# Mutating a nanobody against an HMA domain

The target is an HMA domain-containing protein from Bacteroidota.

Target sequence: MELLLFRTDIKSKKKVKSLKPTFNNHSEIIKWSIDLEDIDNVLRIEATKKLSEEDVIKLVQLKGFYIKILPD

Starting nanobody, numbered sequentially along the chain: DVQLQESGGGLVQAGGSLRLSCAASGSLSSDAILGWWRQAPGKEREFVARITRTGNLYLADSVKGRFTISIDSAENTLALQMNRLKPEDTAVYYCFAQDDDEYWGQGTQVTVSS

Here is the predicted structure of the unmutated complex.
């Protein structure tokens, strides 16, 4: 199981809800959350080893959001 | 508001079986992720199993082949069948749901004696 962290521009509950079908129906995503109160709006994904950071970036960008890998 | 309640925990000898159940009060959407996590004393909460209503399931390597996760659609309950239990499976087991928000049960103790 892998932990993936991203900086985003996902700033509202409505935007979070728009991602829910994509994330909740994804076979490799175990758990996710977005910290709306964080200045970076951090997206936290716990996933199988098969899901890469690049895969997540593509999914989120397809919805029209900004996303970038958070450095360790 | 969704509340989750686990049941079925208890004391069992190694090699034995238990079945955990989780009932939800309130409404979860049809695309919610459902699952089980556990926490042993002095350790972080660890993933056990997850399932969606479309039948997409995944189990942690440590329980694969021994545990089965399922949804009883008639009862609208999440179940975890635990077979060939080991002392290392001793933990508090938490029901988990991810919808718009994440929801956690209060946990049920499973103790496996050698």
């Amino acid at each position: 199981m892998e932990l993936l962290l991203f900086r985003t521009d996902i700033k509202s509950k409505k935007k979070v809800k728009s991602l829910k079908p994509t994330f909740n129906n994804h076979s490799e995503i175990i758990k996710w959350s977005i910290d709306l109160e964080d200045i970076d709006n951090v997206l936290r994904i716990e996933a199988t080893k098969k899901l890469s950071e690049e895969d997540v970036i593509k999914l989120v960008q397809l919805k029209g959001f900004y996303i970038k890998i958070l450095p360790d | 508001d969704v509340q989750l309640q686990e049941s079925g925990g208890g004391l069992v000898q190694a090699g034995g079986s238990l079945r955990l159940s989780c009932a939800a009060s309130g409404s979860l959407s049809s695309d919610a992720i459902l699952g089980w996590w556990r926490q042993a004393p002095g350790k972080e909460r660890e993933f056990v199993a997850r399932i969606t209503r479309t039948g997409n399931l995944y189990l942690a390597d440590s329980v694969k082949g021994r545990f089965t996760i399922s949804i009883d659609s008639a009862e609208n309950t999440l179940a975890l069948q635990m077979n060939r239990l080991k002392p290392e499976d001793t933990a508090v087991y938490y029901c988990f749901a991810q919808d718009d928000d994440e929801y956690w049960g209060q946990g049920t103790q499973v103790t496996v004696s050698s």

All structures here are predictions, and computation rather than measurement decides whether a mutation strengthens binding, weakens it or leaves it alone.

1. What happens with R53S, in the nanobody's CDR2? The mutant is predicted to bind much more tightly and becomes the parent sequence. R53 had no stable contact with the target, whereas the short serine hydrogen-bonds to the target's helical residue N25. Elsewhere, nanobody E102 settles against target K31, and nanobody R50 loses its hydrogen bond to the backbone of target H26. A small polar group seems to suit this spot better than a long, charged one.

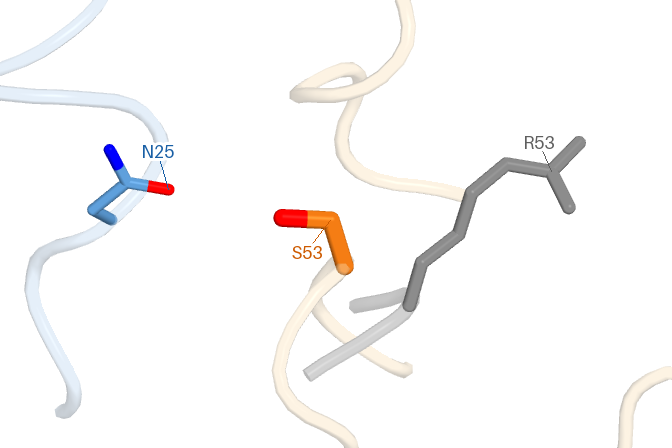
R53S beside target N25, with the old side chain in gray, the new one in orange and target residues in blue. Only one of the repeated predictions is pictured each time, with dashes for its possible hydrogen bonds; the text counts only contacts that most of the models share.

2. How do Y58F in CDR2 and D99E in CDR3 fare together? The modelled interface deteriorates sharply, and the pair is dropped. Y58 rested against target I30 and T48, while D99 made a salt bridge to target K20 and a backbone hydrogen bond to N24. Removing a hydroxyl and lengthening an acid look like mild changes, yet the mutant cannot be placed reliably on the target. Either could be responsible.

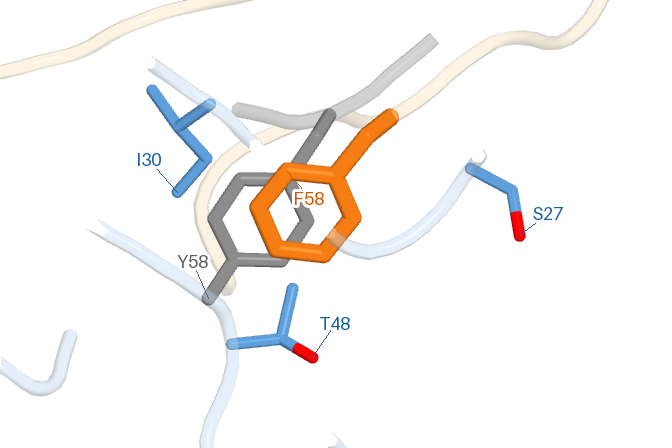
Y58F with target S27, I30 and T48.

3. What about methionines in CDR2 and CDR3, with R50M and Q98M? This design is far inferior by the score and is set aside. R50 hydrogen-bonded to the backbone of target S27 and I29. Q98 lay against target W32 and bonded to its backbone, while also making a backbone hydrogen bond with N24. Methionine is a poor substitute for a hydrogen-bonding side chain, which may be why no dependable complex emerges.

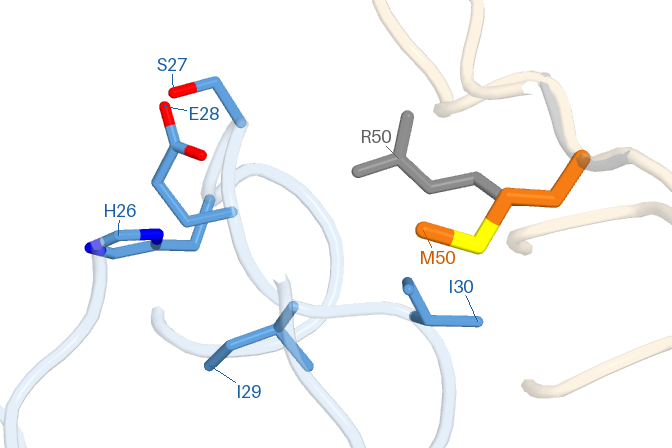
R50M laid onto the parent's pose, near target H26 through I30.

4. What follows from combining D31V in CDR1 with Q98G? Predicted binding is much weaker, so the parent sequence stays. D31 formed a salt bridge with target K20 and a backbone hydrogen bond with N24. Valine has no charge to offer that lysine, and glycine has no side chain to reach target W32. The mutant's position on the target is uncertain, and the two effects cannot be separated.

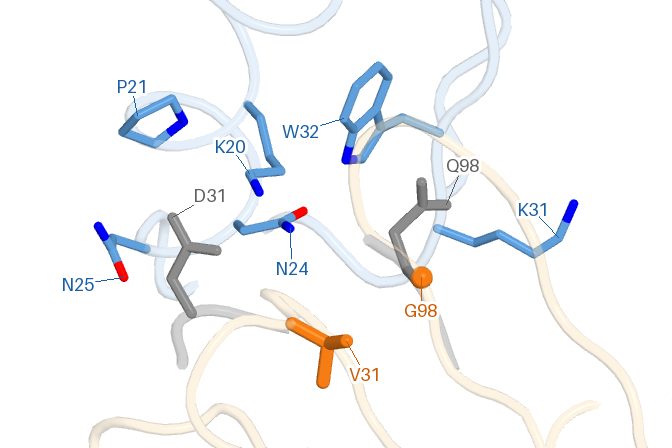
Q98G and D31V laid onto the parent's pose, near target K20, N24, K31 and W32.

5. How does CDR3 respond to F96L and D99L? The modelled interface gets far worse, and neither leucine is kept. The ring of F96 lay against target K31, and D99 paired with target K20. Leucine offers less flat surface in the first place and no charge in the second. Either loss might explain the lack of a convincing binding mode.

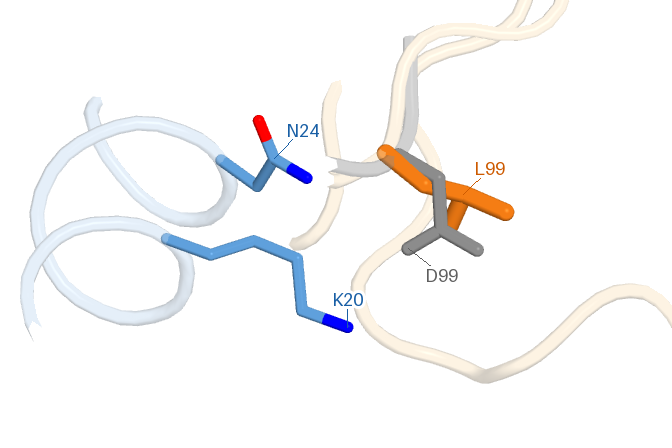
D99L laid onto the parent's pose, with target K20 and N24.

6. What do R50Q and CDR3's D100E do as a pair? The score is essentially unchanged, and the parent sequence is retained. Q50 keeps the hydrogen bond to the backbone of target I29, gives up the one to S27, and leans on I30. D100 touched target K17, while the longer E100 also reaches V16 and makes a salt bridge with K20. Nanobody W37 gains contact with target I30, and E102 loses its packing against K31. These gains and losses may cancel.

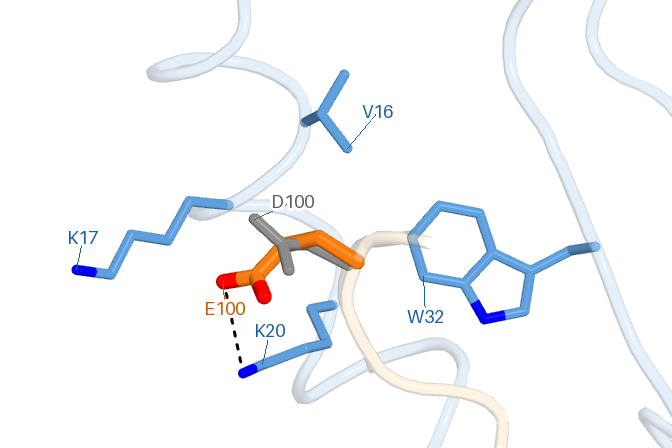
D100E with target V16, K17, K20 and W32.

7. What is the effect of T52Y in CDR2? The nanobody is predicted to bind much more weakly, and threonine stays. T52 only grazed target N24 and H26, but a light contact need not mean there is room to spare. The mutant has no trustworthy placement, perhaps because a tyrosine ring is too bulky this close to the end of the target's helix.

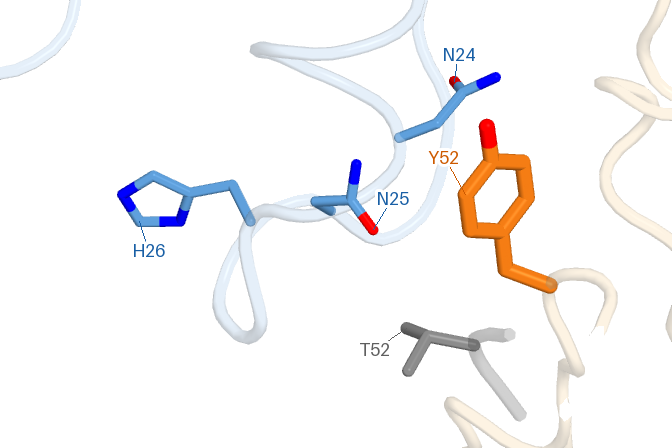
T52Y with target N24, N25 and H26.

8. How does Q98R compare with the parent sequence? It is far inferior by the score and is discarded, with no reliable model of the complex. Glutamine's neutral amide can both donate and accept hydrogen bonds, useful beside the strand backbone at target W32. Arginine is longer, only donates, and brings a positive charge to a surface already rich in lysines. Any of these differences could matter.

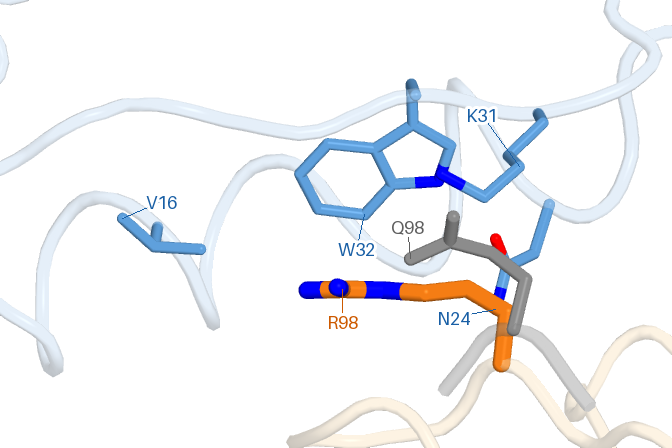
Q98R with target V16, N24, K31 and W32.

9. And Q98M on its own? The modelled interface deteriorates severely, leaving the binding mode unresolved and the parent sequence in place. Methionine is close to glutamine in size, so the likely loss is the side-chain hydrogen bond to the backbone of target W32. This mutation alone is enough to account for step 3, which therefore says little about R50M.

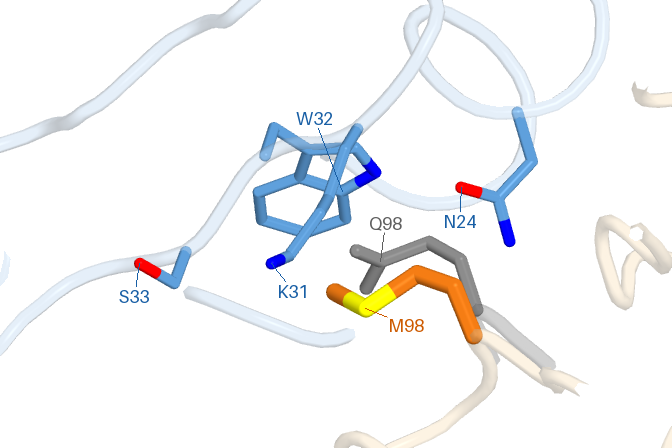
Q98M with target N24, K31, W32 and S33.

10. What comes of two aromatics in CDR3, D100Y and E102W? Predicted binding weakens greatly, and the pair goes no further. D100 touched target K17, and E102 both rested against target K31 and formed a salt bridge with it. Large rings may crowd these sites, and the loop also loses negative charge. The complex is too uncertain to show which mutation is at fault.

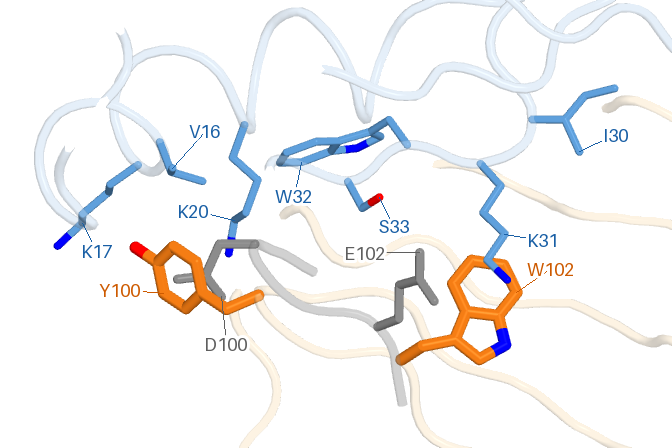
D100Y and E102W with target V16, K17, K20 and I30 through S33.

11. What does E102Q do by itself? It is far superior by the score and becomes the new parent sequence. E102's salt bridge and packing with target K31 disappear, as does the contact between nanobody W104 and that lysine. Instead, Q102 hydrogen-bonds to the backbone of target W32. An amide can donate a hydrogen bond where a carboxylate cannot, and gripping a strand's backbone may be worth more than pairing with a flexible lysine.

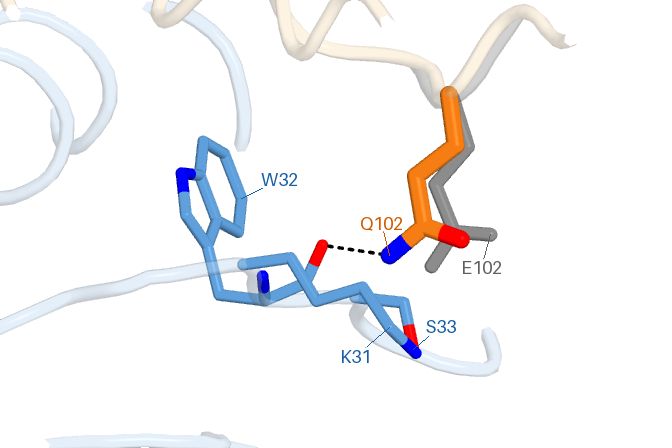
E102Q with target K31, W32 and S33.

12. How does CDR1 take S29A with I33L? The mutant is predicted to bind far more weakly and is not carried forward. S29 hydrogen-bonded to target K20, which alanine merely brushes. L33 sits against target N24, as isoleucine did. In CDR3, D99 loses its salt bridge with target K20, while D101 gains one with K13. A looser hold on K20 is a plausible cause, though neither mutation is isolated.

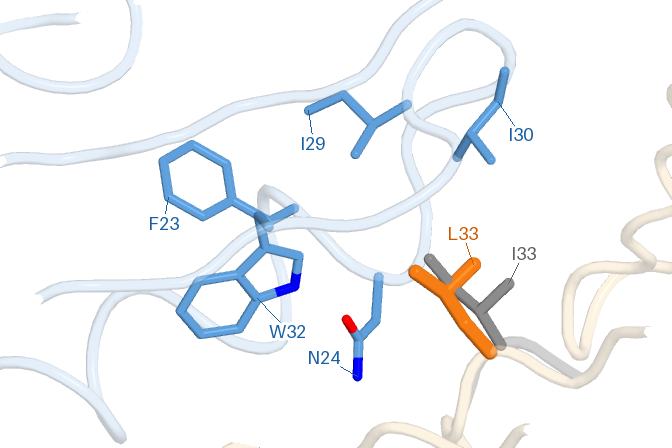
I33L with target F23, N24, I29, I30 and W32.

13. What happens when I33A is paired with D101L in CDR3? The modelled interface improves, and this becomes the parent sequence. Alanine keeps only a faint contact with target N24, and position 101 has no lasting target contact as either aspartate or leucine. The gains appear elsewhere: nanobody T52 now rests against target N25, and Q98 against K31. A smaller residue 33 may let the loops settle closer, but the credit belongs to the pair.

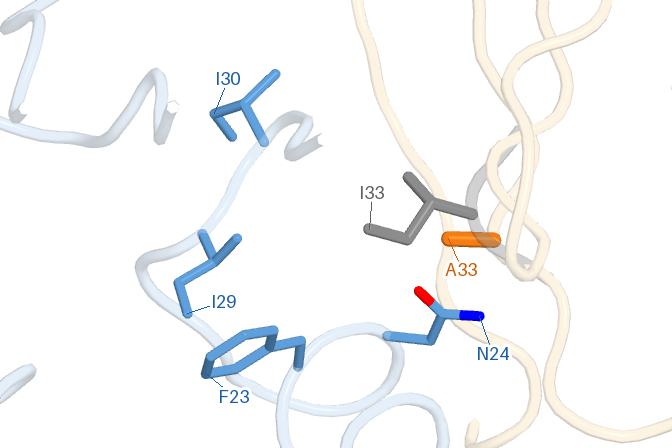
I33A with target F23, N24, I29 and I30.

14. What does D31Q do in this background? Predicted binding is much weaker, so aspartate remains. D31 lay against target K20, formed a salt bridge with it, and made a backbone hydrogen bond with N24. Glutamine is polar but longer and uncharged, and the mutant finds no well-defined position on the target. The missing negative charge may be the reason.

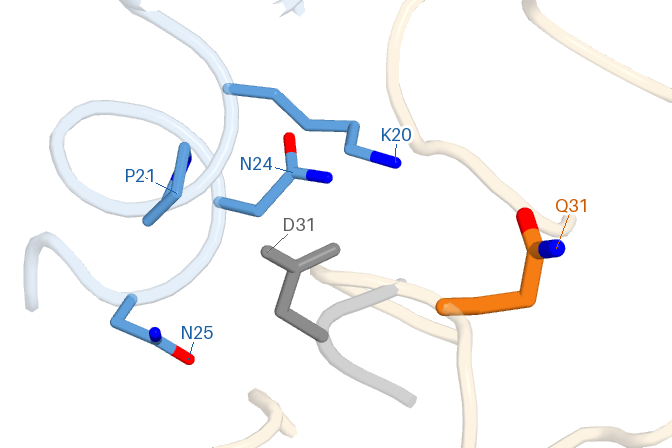
D31Q laid onto the parent's pose, with target K20, P21, N24 and N25.

15. How does D100E fare alone? It is about level with the parent sequence by the score and is not adopted. Glutamate keeps the contact with target K17 and extends to K20, though without the salt bridge seen in step 6. Either acid seems acceptable beside these lysines, and the extra reach brings no clear benefit.

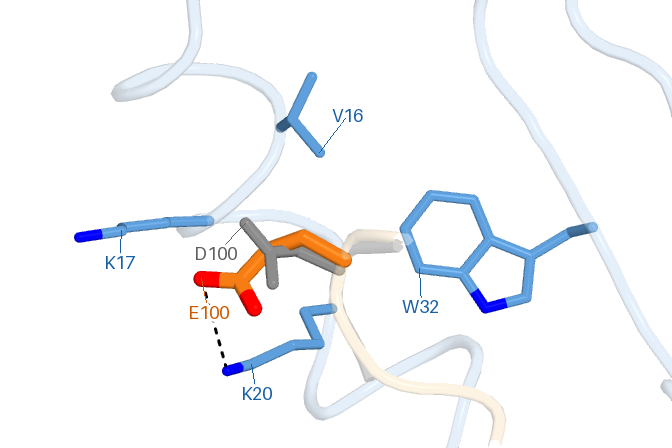
D100E on the current parent, with target V16, K17, K20 and W32.

16. What about reversing a charge with D31R? The modelled interface deteriorates substantially, and the mutation is dropped. Arginine lies against target K20 and P21 and preserves the backbone hydrogen bond with N24, but the salt bridge is gone. Placing a positive charge next to K20 probably costs more than the added packing returns.

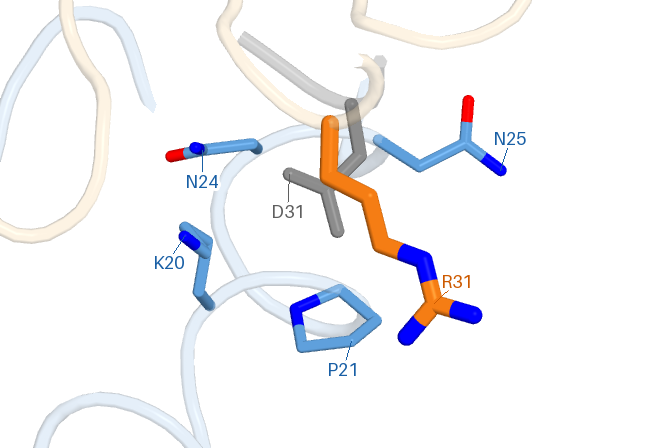
D31R with target K20, P21, N24 and N25.

17. And D31E? Predicted binding holds roughly steady, and the parent sequence stands. Like arginine, glutamate touches target K20 and P21, keeps the backbone hydrogen bond with N24 and lacks the salt bridge. Those contacts therefore cannot explain their different outcomes. Since glutamine also fared poorly, the simplest inference is that negative charge near K20 matters even without a direct ion pair.

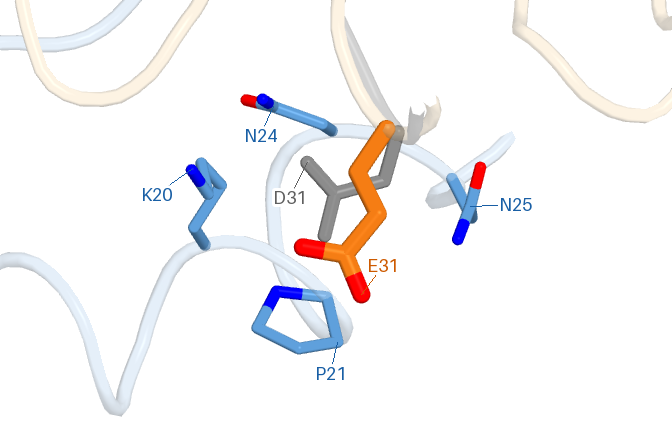
D31E with target K20, P21, N24 and N25.

18. What is the result of Y58A? The score hardly moves, and tyrosine is retained. Y58 covered target I30 and T48, whereas alanine only skims I30, so the ring apparently contributes little. This hints that D99E was the problem in step 2, although that step used a different parent and a different substitution at position 58.

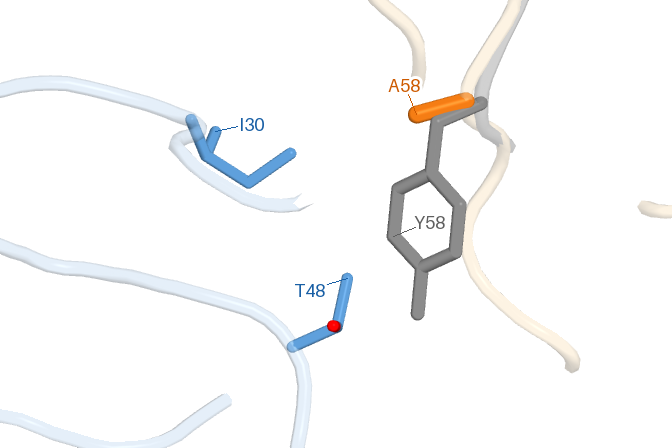
Y58A with target I30 and T48.

The best design is the one from step 13, carrying I33A, R53S, D101L and E102Q. Its interface is modelled with confidence, and it is predicted to bind much more tightly than the starting nanobody.

Final sequence: DVQLQESGGGLVQAGGSLRLSCAASGSLSSDAALGWWRQAPGKEREFVARITSTGNLYLADSVKGRFTISIDSAENTLALQMNRLKPEDTAVYYCFAQDDLQYWGQGTQVTVSS

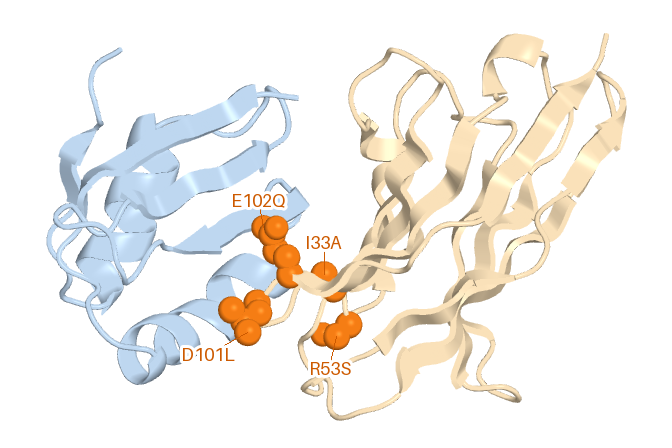
The final complex, with the target in pale blue, the nanobody in pale orange and the mutated side chains as orange spheres.

So what does this target want from a binder? Along its helix, the predictions favor acidic and small polar side chains. Target K20 is held by nanobody S29, D31 and D99, with the clearest evidence for an acid at position 31. Either acid works at position 100, beside target K17. Target N25 is well served by the compact T52 and S53.

Along the target's strand, the predictions favor glutamines at nanobody positions 98 and 102, both hydrogen-bonding to the backbone of W32. Nanobody R50 bonds to the backbone of the preceding target loop, where glutamine was tolerated alongside D100E. Nanobody W37, F47 and F96 supply aromatic packing around target M1, I30 and K31, though none was tested alone. The ring at position 58 appears dispensable, and alanine at 33 is favored in combination with leucine at 101.

The predictions argue against replacing Q98, putting a neutral or positive residue at 31, or adding a bulky ring at 52. Changes to S29, F96 or D99, and aromatics at 100 and 102, also call for caution, although these fared badly only in double mutants.